# An antibody Fv against a DUF2442 domain-containing protein

The binder covers a mixed surface on its target, a DUF2442 domain-containing protein: an exposed phenylalanine, a run of acidic side chains, and a hydrophobic patch on a helical segment. The binder is an antibody Fv, made of heavy and light variable domains. Every structure and binding outcome here comes from prediction, not measurement.

Target: MYLAIMNVKPLIDYQLLLTFENGEKRIFDMKPYLDKGIFKELKDEKKFKSVRVSFDSIEWCNQADIDPEVLYEKSVKYSLQ

Starting design: VH: QVQLQESGPGLVKPSETLSLTCTVSGFSFSILIIHWVRQAPGKGLEWLGVIILNPQKKYNTPFTSRLTISVDTSKNQFSLKLSSVTAADTAVYYCARSIGGILYHWGQGTLVTVSS VL: EIVLTQSPDFQSVTPKEKVTITCRASQSIVSALHWYQQKPDQSPKLLIKHASTLMSGIPSRFSGSGSGTDFTLTINSLEAEDAATYYCQQSFFWPRTFGQGTKLEIK

Predicted complex (target, then binder):
Amino acid sequence: MYLAIMNVKPLIDYQLLLTFENGEKRIFDMKPYLDKGIFKELKDEKKFKSVRVSFDSIEWCNQADIDPEVLYEKSVKYSLQ
Amino acid sequence: QVQLQESGPGLVKPSETLSLTCTVSGFSFSILIIHWVRQAPGKGLEWLGVIILNPQKKYNTPFTSRLTISVDTSKNQFSLKLSSVTAADTAVYYCARSIGGILYHWGQGTLVTVSS
Amino acid sequence: EIVLTQSPDFQSVTPKEKVTITCRASQSIVSALHWYQQKPDQSPKLLIKHASTLMSGIPSRFSGSGSGTDFTLTINSLEAEDAATYYCQQSFFWPRTFGQGTKLEIK
């Protein structure tokens, strides 16, 4: 399902809090990706925390990007209650 | 459905500036992301840059000094300007609309020839 | 920058044969690999997204597979209309990059 990313917040344990364009908030776990290619660099806490919204998705300072459909499909709902 | 139409001069003299427009119609999105891609005769596809309507943009590194991509939001027109052109810039130029970096919709392309 | 290397550059093929085109990425791009078909005098057309997801309206004889660095486009039982140049493209890194292309001709 395609939804653009409106906000991203890096959390502890390599998790991301994502806000999608429909207002939905979800938790995406980066740990399964940290042994793959350029994502290995994100084990460095400063690099991991560099994540920002970029175009319709997210980007880190090393120019890595993740598809917003992947971010939605592989994340879990975030509940405040 | 989304339709993209490139337009430009066809012929440009060396050292001058190549100027193209891409007009986008048939869309109802909150987010419109347009890439420019070129293809020299008999060659492959070369990514030039990208712009979003909220004018964040990126350029491919070899072009950062010569390339300007912009948007006129009142007309839904995207523009490309490439300065100081040479014969190496002869190509078909495409605009394409992306979702998540995937190029779903392409214009028909416009050939620009750089010749003295 | 991620370099995508296709193989072969060119292939002359007989109708009804199985054709395999490969794309190798210089670093892992997980599954952020997409395939385009470009027929003569036409714009590229998206065939497959995310390595293996066939786009609506594309014949089922087309399929894609792979992840990480090694990806494959397969055409089962080639048809004459499949004569075209095929490109892979990655969306995992900036800048976006394309493979150099694979030209298929019918013989």
């Amino acid at each position: 399902m395609y939804l653009a990313i409106m906000n991203v917040k890096p959390l502890i344990d390599y998790q991301l809090l994502l806000t999608f364009e429909n207002g939905e908030k979800r938790i995406f776990d980066m740990k399964p990706y940290l042994d793959k290619g350029i994502f290995k660099e994100l084990k460095d806490e400063k690099k991991f925390k560099s994540v920002r919204v970029s175009f319709d998705s997210i980007e880190w300072c090393n120019q890595a990007d993740i598809d917003p459909e992947v971010l939605y499909e592989k994340s879990v709902k975030y509940s405040l209650q | 459905q989304v339709q993209l139409q490139e337009s430009g001069p066809g012929l440009v003299k060396p050292s001058e500036t190549l100027s193209l427009t891409c007009t986008v119609s048939g869309f109802s999105f909150s987010i419109l992301i347009i890439h420019w891609v070129r293809q020299a005769p008999g060659k492959g596809l070369e990514w030039l840059g990208v712009i979003i309507l909220n004018p964040q943009k990126k350029y491919n590194t070899p072009f950062t000094s010569r390339l300007t991509i912009s948007v006129d939001t009142s007309k839904n027109q995207f523009s490309l300007k490439l300065s100081s052109v040479t014969a190496a810039d002869t190509a078909v130029y495409y605009c394409a609309r992306s979702i998540g970096g995937i190029l779903y919709h392409w214009g028909q392309g416009t050939l620009v020839t750089v010749s003295s | 920058e991620i370099v995508l290397t296709q193989s072969p550059d060119f292939q002359s093929v007989t109708p009804k044969e199985k054709v395999t085109i490969t794309c190798r990425a210089s670093q892992s791009i997980v599954s952020a690999l997409h395939w385009y078909q470009q027929k003569p005098d036409q714009s590229p057309k998206l065939l497959i997204k995310h390595a293996s997801t066939l786009m609506s309206g594309i014949p089922s004889r087309f399929s894609g597979s792979g992840s990480g660095t090694d990806f494959t486009l397969t055409i089962n039982s080639l048809e004459a209309e499949d004569a075209a140049t095929y490109y892979c493209q990655q969306s995992f890194f900036w800048p976006r990059t394309f493979g150099q292309g694979t030209k298929l001709e019918i013989k």

Binder residues carry the prefix H: (heavy) or L: (light), and target residues carry none. Numbering is sequential along each chain, not by an antibody scheme.

At the start, H:Ile33 and several CDR-H2 residues gather around the target's Phe55. The light chain meets the acidic Asp65, Asp67 and Glu69, and rests against Ile38 and Phe39. Each round makes replacements in the template, the best design so far, and is compared with it. Replacements carry forward only when they improve predicted binding.

## The acidic stretch and its flanks

Round 1 combines H:Q56V, L:F93L and L:R96H, which according to the prediction make the binder far worse at holding the target. In the template, H:Gln56 hydrogen-bonds to Ser54 and the Phe55 backbone, L:Phe93 lies against Ile38 and Ala64, and L:Arg96 forms a salt bridge with Asp65. The variant cannot be placed reliably, so its contacts are unknown and no single replacement takes the blame.

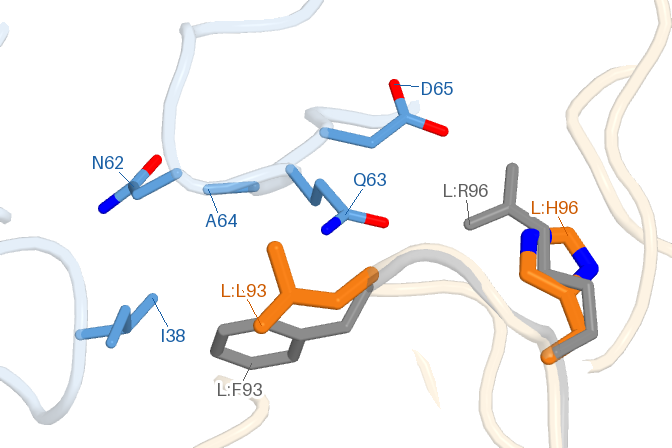
L:F93L and L:R96H are laid onto the template's pose near Ile38, Ala64 and Asp65, with old side chains gray, new ones orange and target residues blue. The close-ups each come from a single predicted structure, whose polar contacts are dashed; the discussion ignores those that don't recur across predictions.

Round 2 takes L:R96H alone: predicted binding deteriorates versus the template. The salt bridge to Asp65 becomes a hydrogen bond. L:Trp94 gains contact with Asp65, but H:Gln56 loses Ser54 and L:Phe93 loses Ala64. Histidine is shorter than arginine and mostly neutral, which probably makes it a poorer partner for the carboxylate.

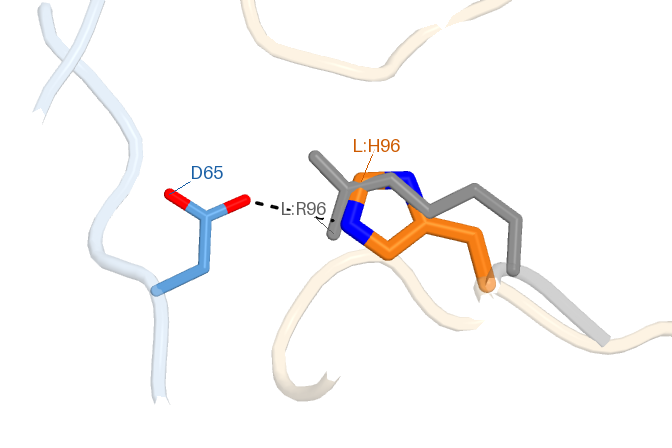
L:R96H is shown beside the target's Asp65.

Round 3 introduces L:V30T, L:K49V and L:H50Y; the binder is now expected to bind much less readily. In the template, L:Val30 only grazes Lys36, whereas the framework residue L:Lys49 forms a salt bridge with Glu69 and L:His50 hydrogen-bonds to Asp67. Removing a positive charge beside these acids is a plausible cost, but there is no dependable model of the complex to confirm it.

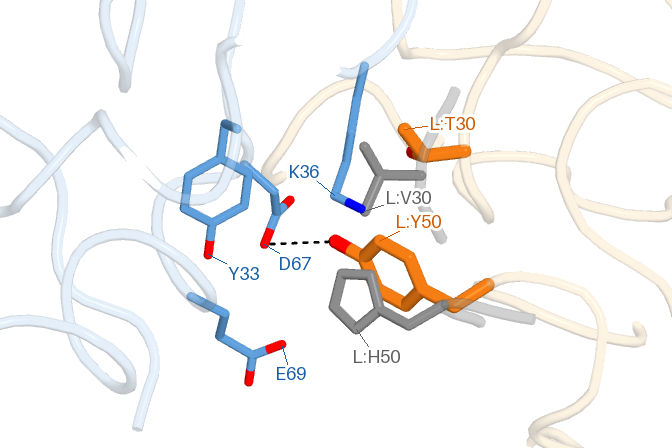
L:H50Y and L:V30T appear with Tyr33, Lys36, Asp67 and Glu69.

## The patch around Phe39

In round 4, after L:F92V, the binder is predicted to hold the target far more tightly than the template does. At this CDR-L3 position, valine keeps both the packing against Phe39 and the backbone-to-backbone hydrogen bond with Asp65. The gains appear in neighbouring CDR-L1: L:Gln27 meets Gly37, L:Ser28 meets Lys36 and L:Val30 meets Phe39, although L:Phe93 loses Ala64. A smaller side chain may let that loop settle closer, so a residue's size is worth judging by its effect on its neighbours too. This variant becomes the template.

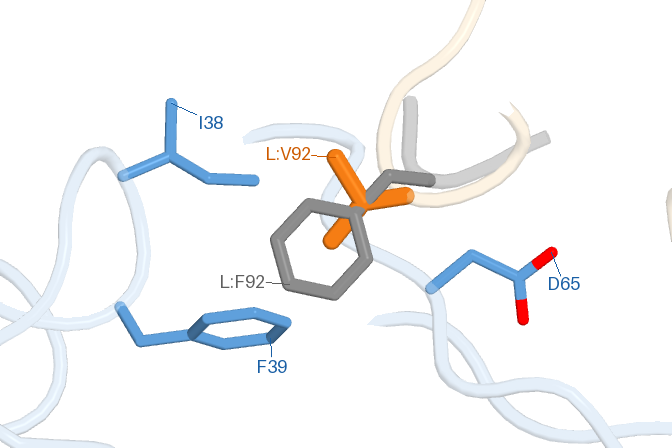
L:F92V is shown with Ile38, Phe39 and Asp65.

## Around Phe55 and Asp65

Round 5's variant, H:K57D, is predicted to be strongly affinity-lowering. H:Lys57 in CDR-H2 makes only glancing contact with Phe55, and the variant has no trustworthy placement, so contacts do not explain the loss. Turning a positive charge negative near an acidic surface is one possible cause.

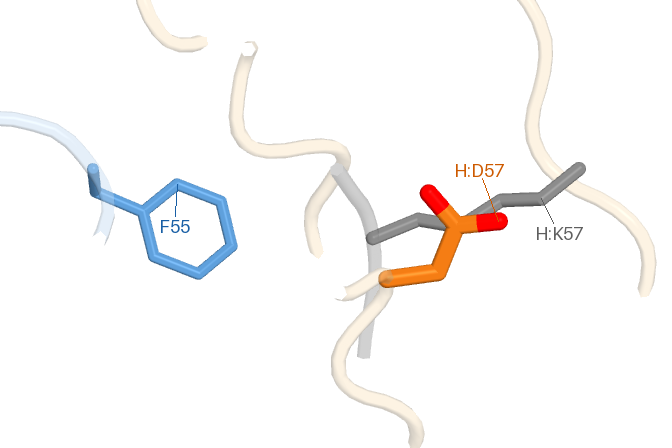
H:K57D is laid onto the template's pose beside Phe55.

Round 6 combines H:Q56L, L:H50K and L:R96Y, which by the prediction leave the binder much worse at holding the target. They replace the side chains that hydrogen-bond to Ser54, the Phe55 backbone and Asp67, along with the arginine paired with Asp65. Lysine might seem suited to Asp67, but its own effect is hidden in a combination whose binding geometry is uncertain.

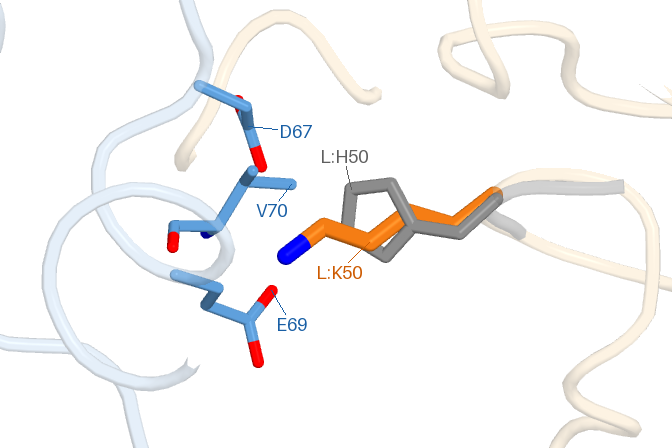
L:H50K is laid onto the template's pose near Asp67, Glu69 and Val70.

Round 7 tries H:V50Y, L:V30M and L:W94R: computed binding deteriorates sharply. In the template, H:Val50 touches Phe55, and L:Val30 sits among Tyr33, Lys36 and Phe39. L:Trp94 lies across Phe55, Glu59 and Gln63, with a backbone hydrogen bond to the last. Larger residues may crowd the valine sites, and arginine lacks tryptophan's broad ring, but no reliable structure emerges to test either idea.

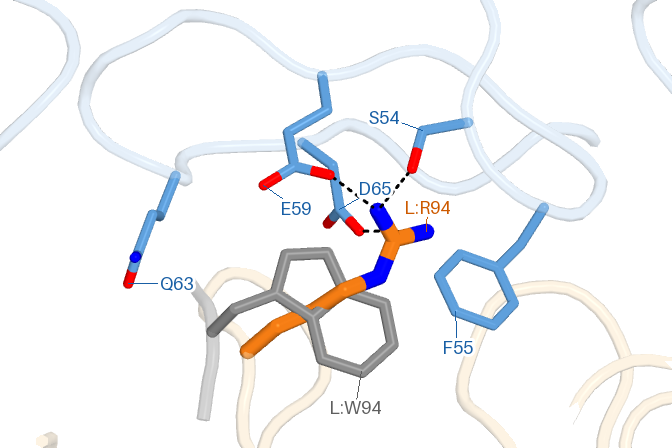
L:W94R appears with Phe55, Glu59, Gln63 and Asp65.

Round 8 introduces H:G101H; the binder is expected to bind about as before. The CDR-H3 glycine's backbone hydrogen bond to Asp67 gives way to faint contacts with Asp56, Ser57, Asp65 and Asp67. There seems to be room for a side chain here, though histidine brings no clear benefit and is not kept.

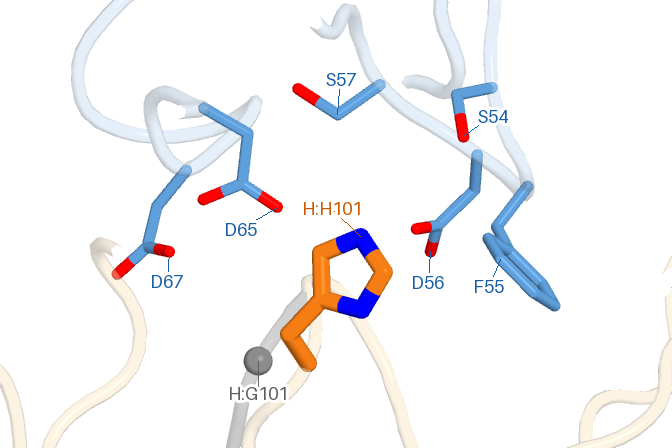
H:G101H is shown among Asp56, Ser57, Asp65 and Asp67.

In round 9, after L:R96Y, the modelled binder holds the target far more loosely than the template does. Tyrosine hydrogen-bonds to Asp65 in place of the salt bridge, and L:Gln27 loses contact with Gly37. Histidine and tyrosine both offer a hydrogen bond here and both fall short, which suggests that arginine's charge matters.

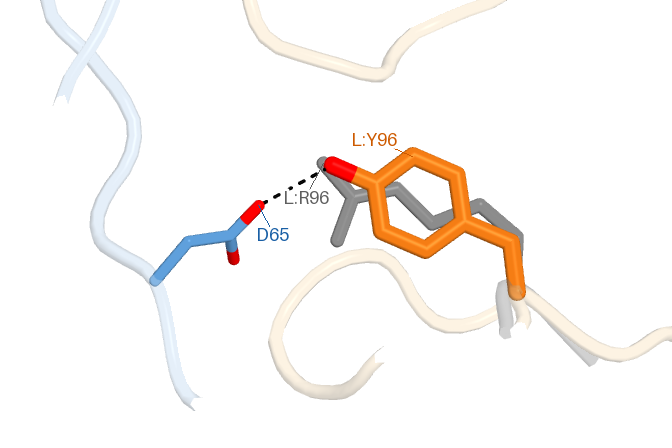
L:R96Y is shown beside Asp65.

Round 10's variant, H:I52N, is predicted to be affinity-enhancing. Asparagine rests against Phe55 as isoleucine does, while H:Gln56 loses its hydrogen bond to Ser54, so the contacts do not account for the gain. A smaller, polar residue may suit the CDR-H2 loop itself. H:I52N joins L:F92V in the template.

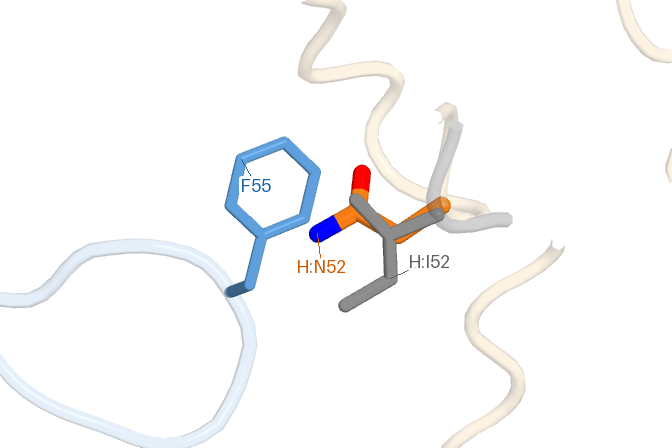
H:I52N appears next to Phe55.

## The edges of the interface

Round 11 combines H:V50S, L:V30Q and L:K49P, which according to the prediction make the binder far worse at holding the target. Serine still touches Phe55, but glutamine only skims Lys36 and Phe39, where valine fits against both and Tyr33. Proline gives up the salt bridge to Glu69. Meanwhile L:His50 loses its packing against Asp67 and Glu69, and L:Trp94 its hydrogen bond to Asp65. New contacts from H:Gln56 to Val53 and Ser54 apparently cannot offset these light-chain losses.

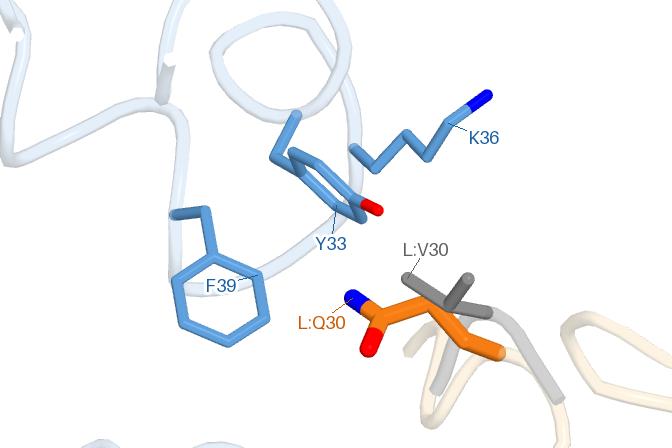
L:V30Q is shown with Tyr33, Lys36 and Phe39.

Round 12 tries H:P55G, H:G101T and L:F93A: predicted binding improves over the template. In this template H:Gly101 has no consistent target contact, whereas threonine lies against Asp67 and hydrogen-bonds to it through backbone and side chain. L:His50 shifts its hydrogen bond from Asp67 to Glu69, while losing packing there. L:Ala93 retains only a trace of phenylalanine's contact with Ile38 and Gln63, and neither H:Pro55 nor H:Gly55 engages the target steadily. Threonine's hydroxyl is an attractive explanation, but no variant isolates it. All three replacements enter the template.

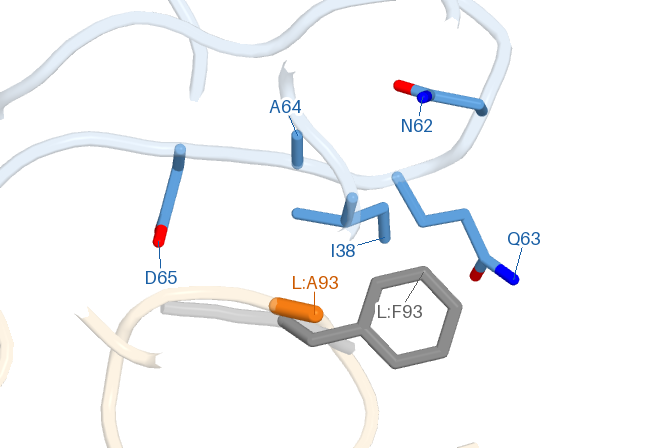
L:F93A appears with Ile38, Gln63, Ala64 and Asp65.

## CDR-H3 and the acidic stretch

Round 13 introduces H:G100S, H:T101R and L:V30I; the binder is now expected to bind less readily. Serine keeps glycine's backbone hydrogen bond to Asp56, touches Tyr2 and Pro68, and hydrogen-bonds to Asp67 and Glu69. Arginine trades threonine's hydrogen bonding to Asp67 for salt bridges with Asp56 and Asp65 and bonds to the Ser54 and Ile58 backbones. L:Ile30 keeps valine's partners. The richer contacts do not explain the decline; burying polar groups or straining the loop may cost more than they return.

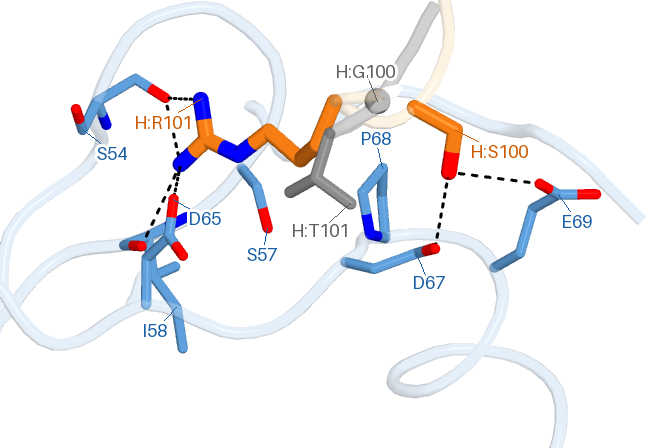
H:T101R and H:G100S are shown with Ser54, Ile58, Asp65, Asp67 and Glu69.

In round 14, after H:G100M, H:T101Y and L:S91N, the binder's predicted hold is far looser than the template's. Methionine keeps the backbone bond to Asp56 and reaches Tyr2, Pro68 and Glu69. Tyrosine bonds to the Ser54 backbone and lies against Ser57, Asp65 and Asp67, but no longer hydrogen-bonds to Asp67. L:Asn91, like serine, hardly meets Asp65. This round and the previous one both remove H:Gly100 and H:Thr101, so either loss could be responsible.

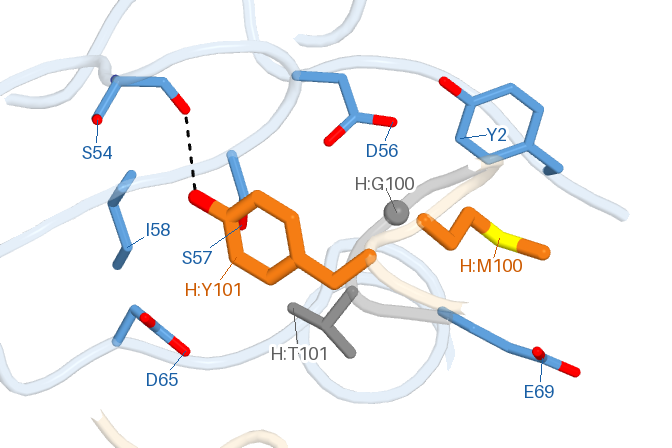
H:T101Y and H:G100M appear with Tyr2, Ser54, Asp56, Asp65 and Glu69.

Round 15's variant, H:I102R, is computed to be affinity-preserving. Isoleucine only brushes Asp67, while arginine forms salt bridges with Asp67 and Glu69. Charged groups must shed water to pair, which may cancel the benefit. The template keeps isoleucine.

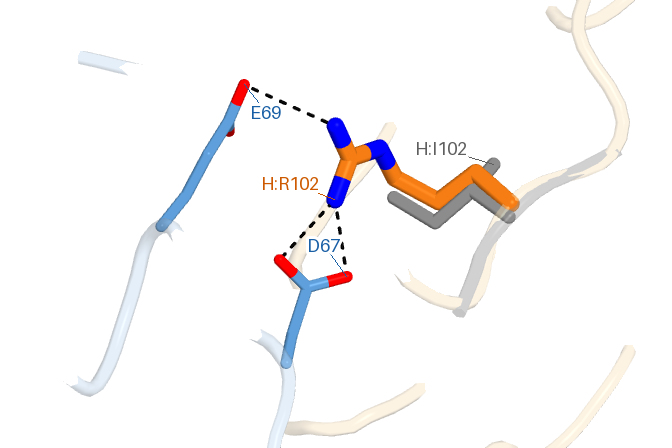
H:I102R is shown beside Asp67 and Glu69.

## Near Lys36 and Tyr2

Round 16 tests L:S28T, which by the prediction makes the binder no better or worse at holding the target. Both residues rest against Lys36, though L:Val30 loses its own contact with that lysine. The extra methyl group seems to add little, and serine stays.

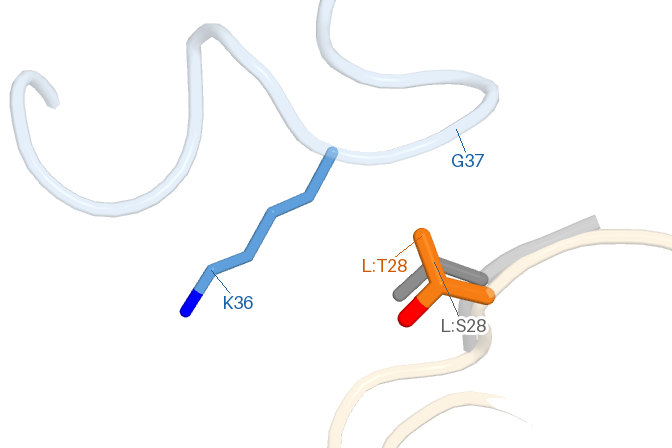
L:S28T appears with Lys36 and Gly37.

Round 17 tries H:I99L: predicted binding holds steady. Leucine lies against Tyr2 as isoleucine does, suggesting that either hydrophobic shape serves. H:Tyr104 gains a hydrogen bond to Glu69 and L:Val92 a contact with Ile38, without evident benefit. The template is unchanged.

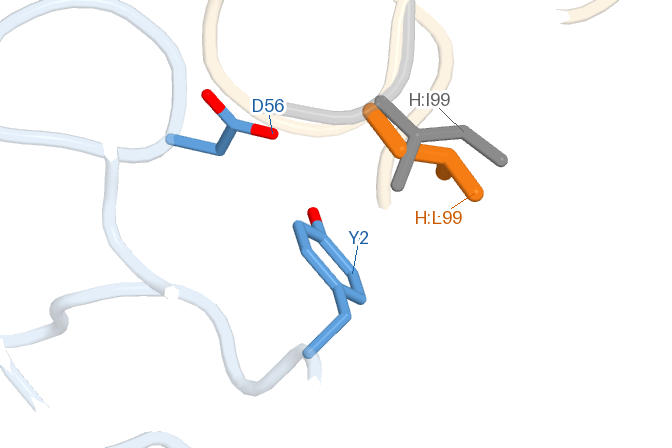
H:I99L is shown with Tyr2 and Asp56.

## The whole interface

The best design is that of round 12, carrying H:I52N, H:P55G, H:G101T, L:F92V and L:F93A. It is predicted to bind far better than the start, and its interface is modelled with confidence.

Final design: VH: QVQLQESGPGLVKPSETLSLTCTVSGFSFSILIIHWVRQAPGKGLEWLGVINLNGQKKYNTPFTSRLTISVDTSKNQFSLKLSSVTAADTAVYYCARSIGTILYHWGQGTLVTVSS VL: EIVLTQSPDFQSVTPKEKVTITCRASQSIVSALHWYQQKPDQSPKLLIKHASTLMSGIPSRFSGSGSGTDFTLTINSLEAEDAATYYCQQSVAWPRTFGQGTKLEIK

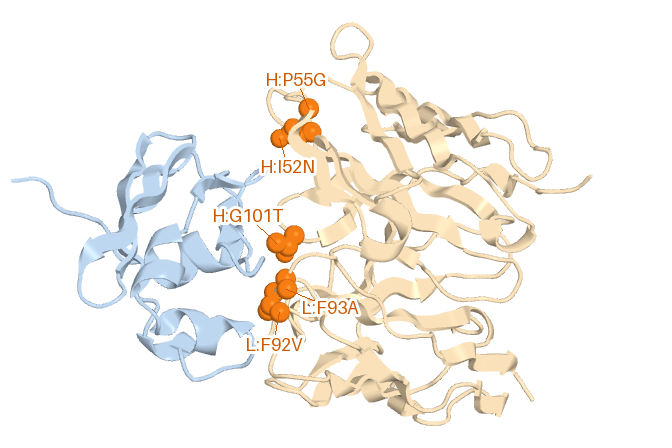
The final complex is shown with the target pale blue, the binder pale orange and the side chains that differ from the start as orange spheres.

Along the acidic stretch, the predictions favor L:Arg96 opposite Asp65 over a neutral hydrogen-bond donor. The favored design also has L:Lys49 and L:His50 beside Glu69, H:Gly100 at Asp56 and the small, polar H:Thr101 at Asp67, though the evidence for these comes from combined replacements. It surrounds Phe55 with the hydrophobic H:Ile33, H:Val50 and L:Trp94, together with H:Asn52, H:Gln56 and H:Lys58, which also pairs with Glu59. At Tyr2, H:Ile99 or a leucine serves.

At Phe39, the predictions favor the compact L:Val92 over phenylalanine, with L:Val30 alongside. They disfavor aspartate in place of H:Lys57, and enlarging H:Gly100 and H:Thr101 together. Overall, they favor keeping the existing charge pairs and fitting modest side chains closely against this target, since additional salt bridges do not by themselves improve predicted binding.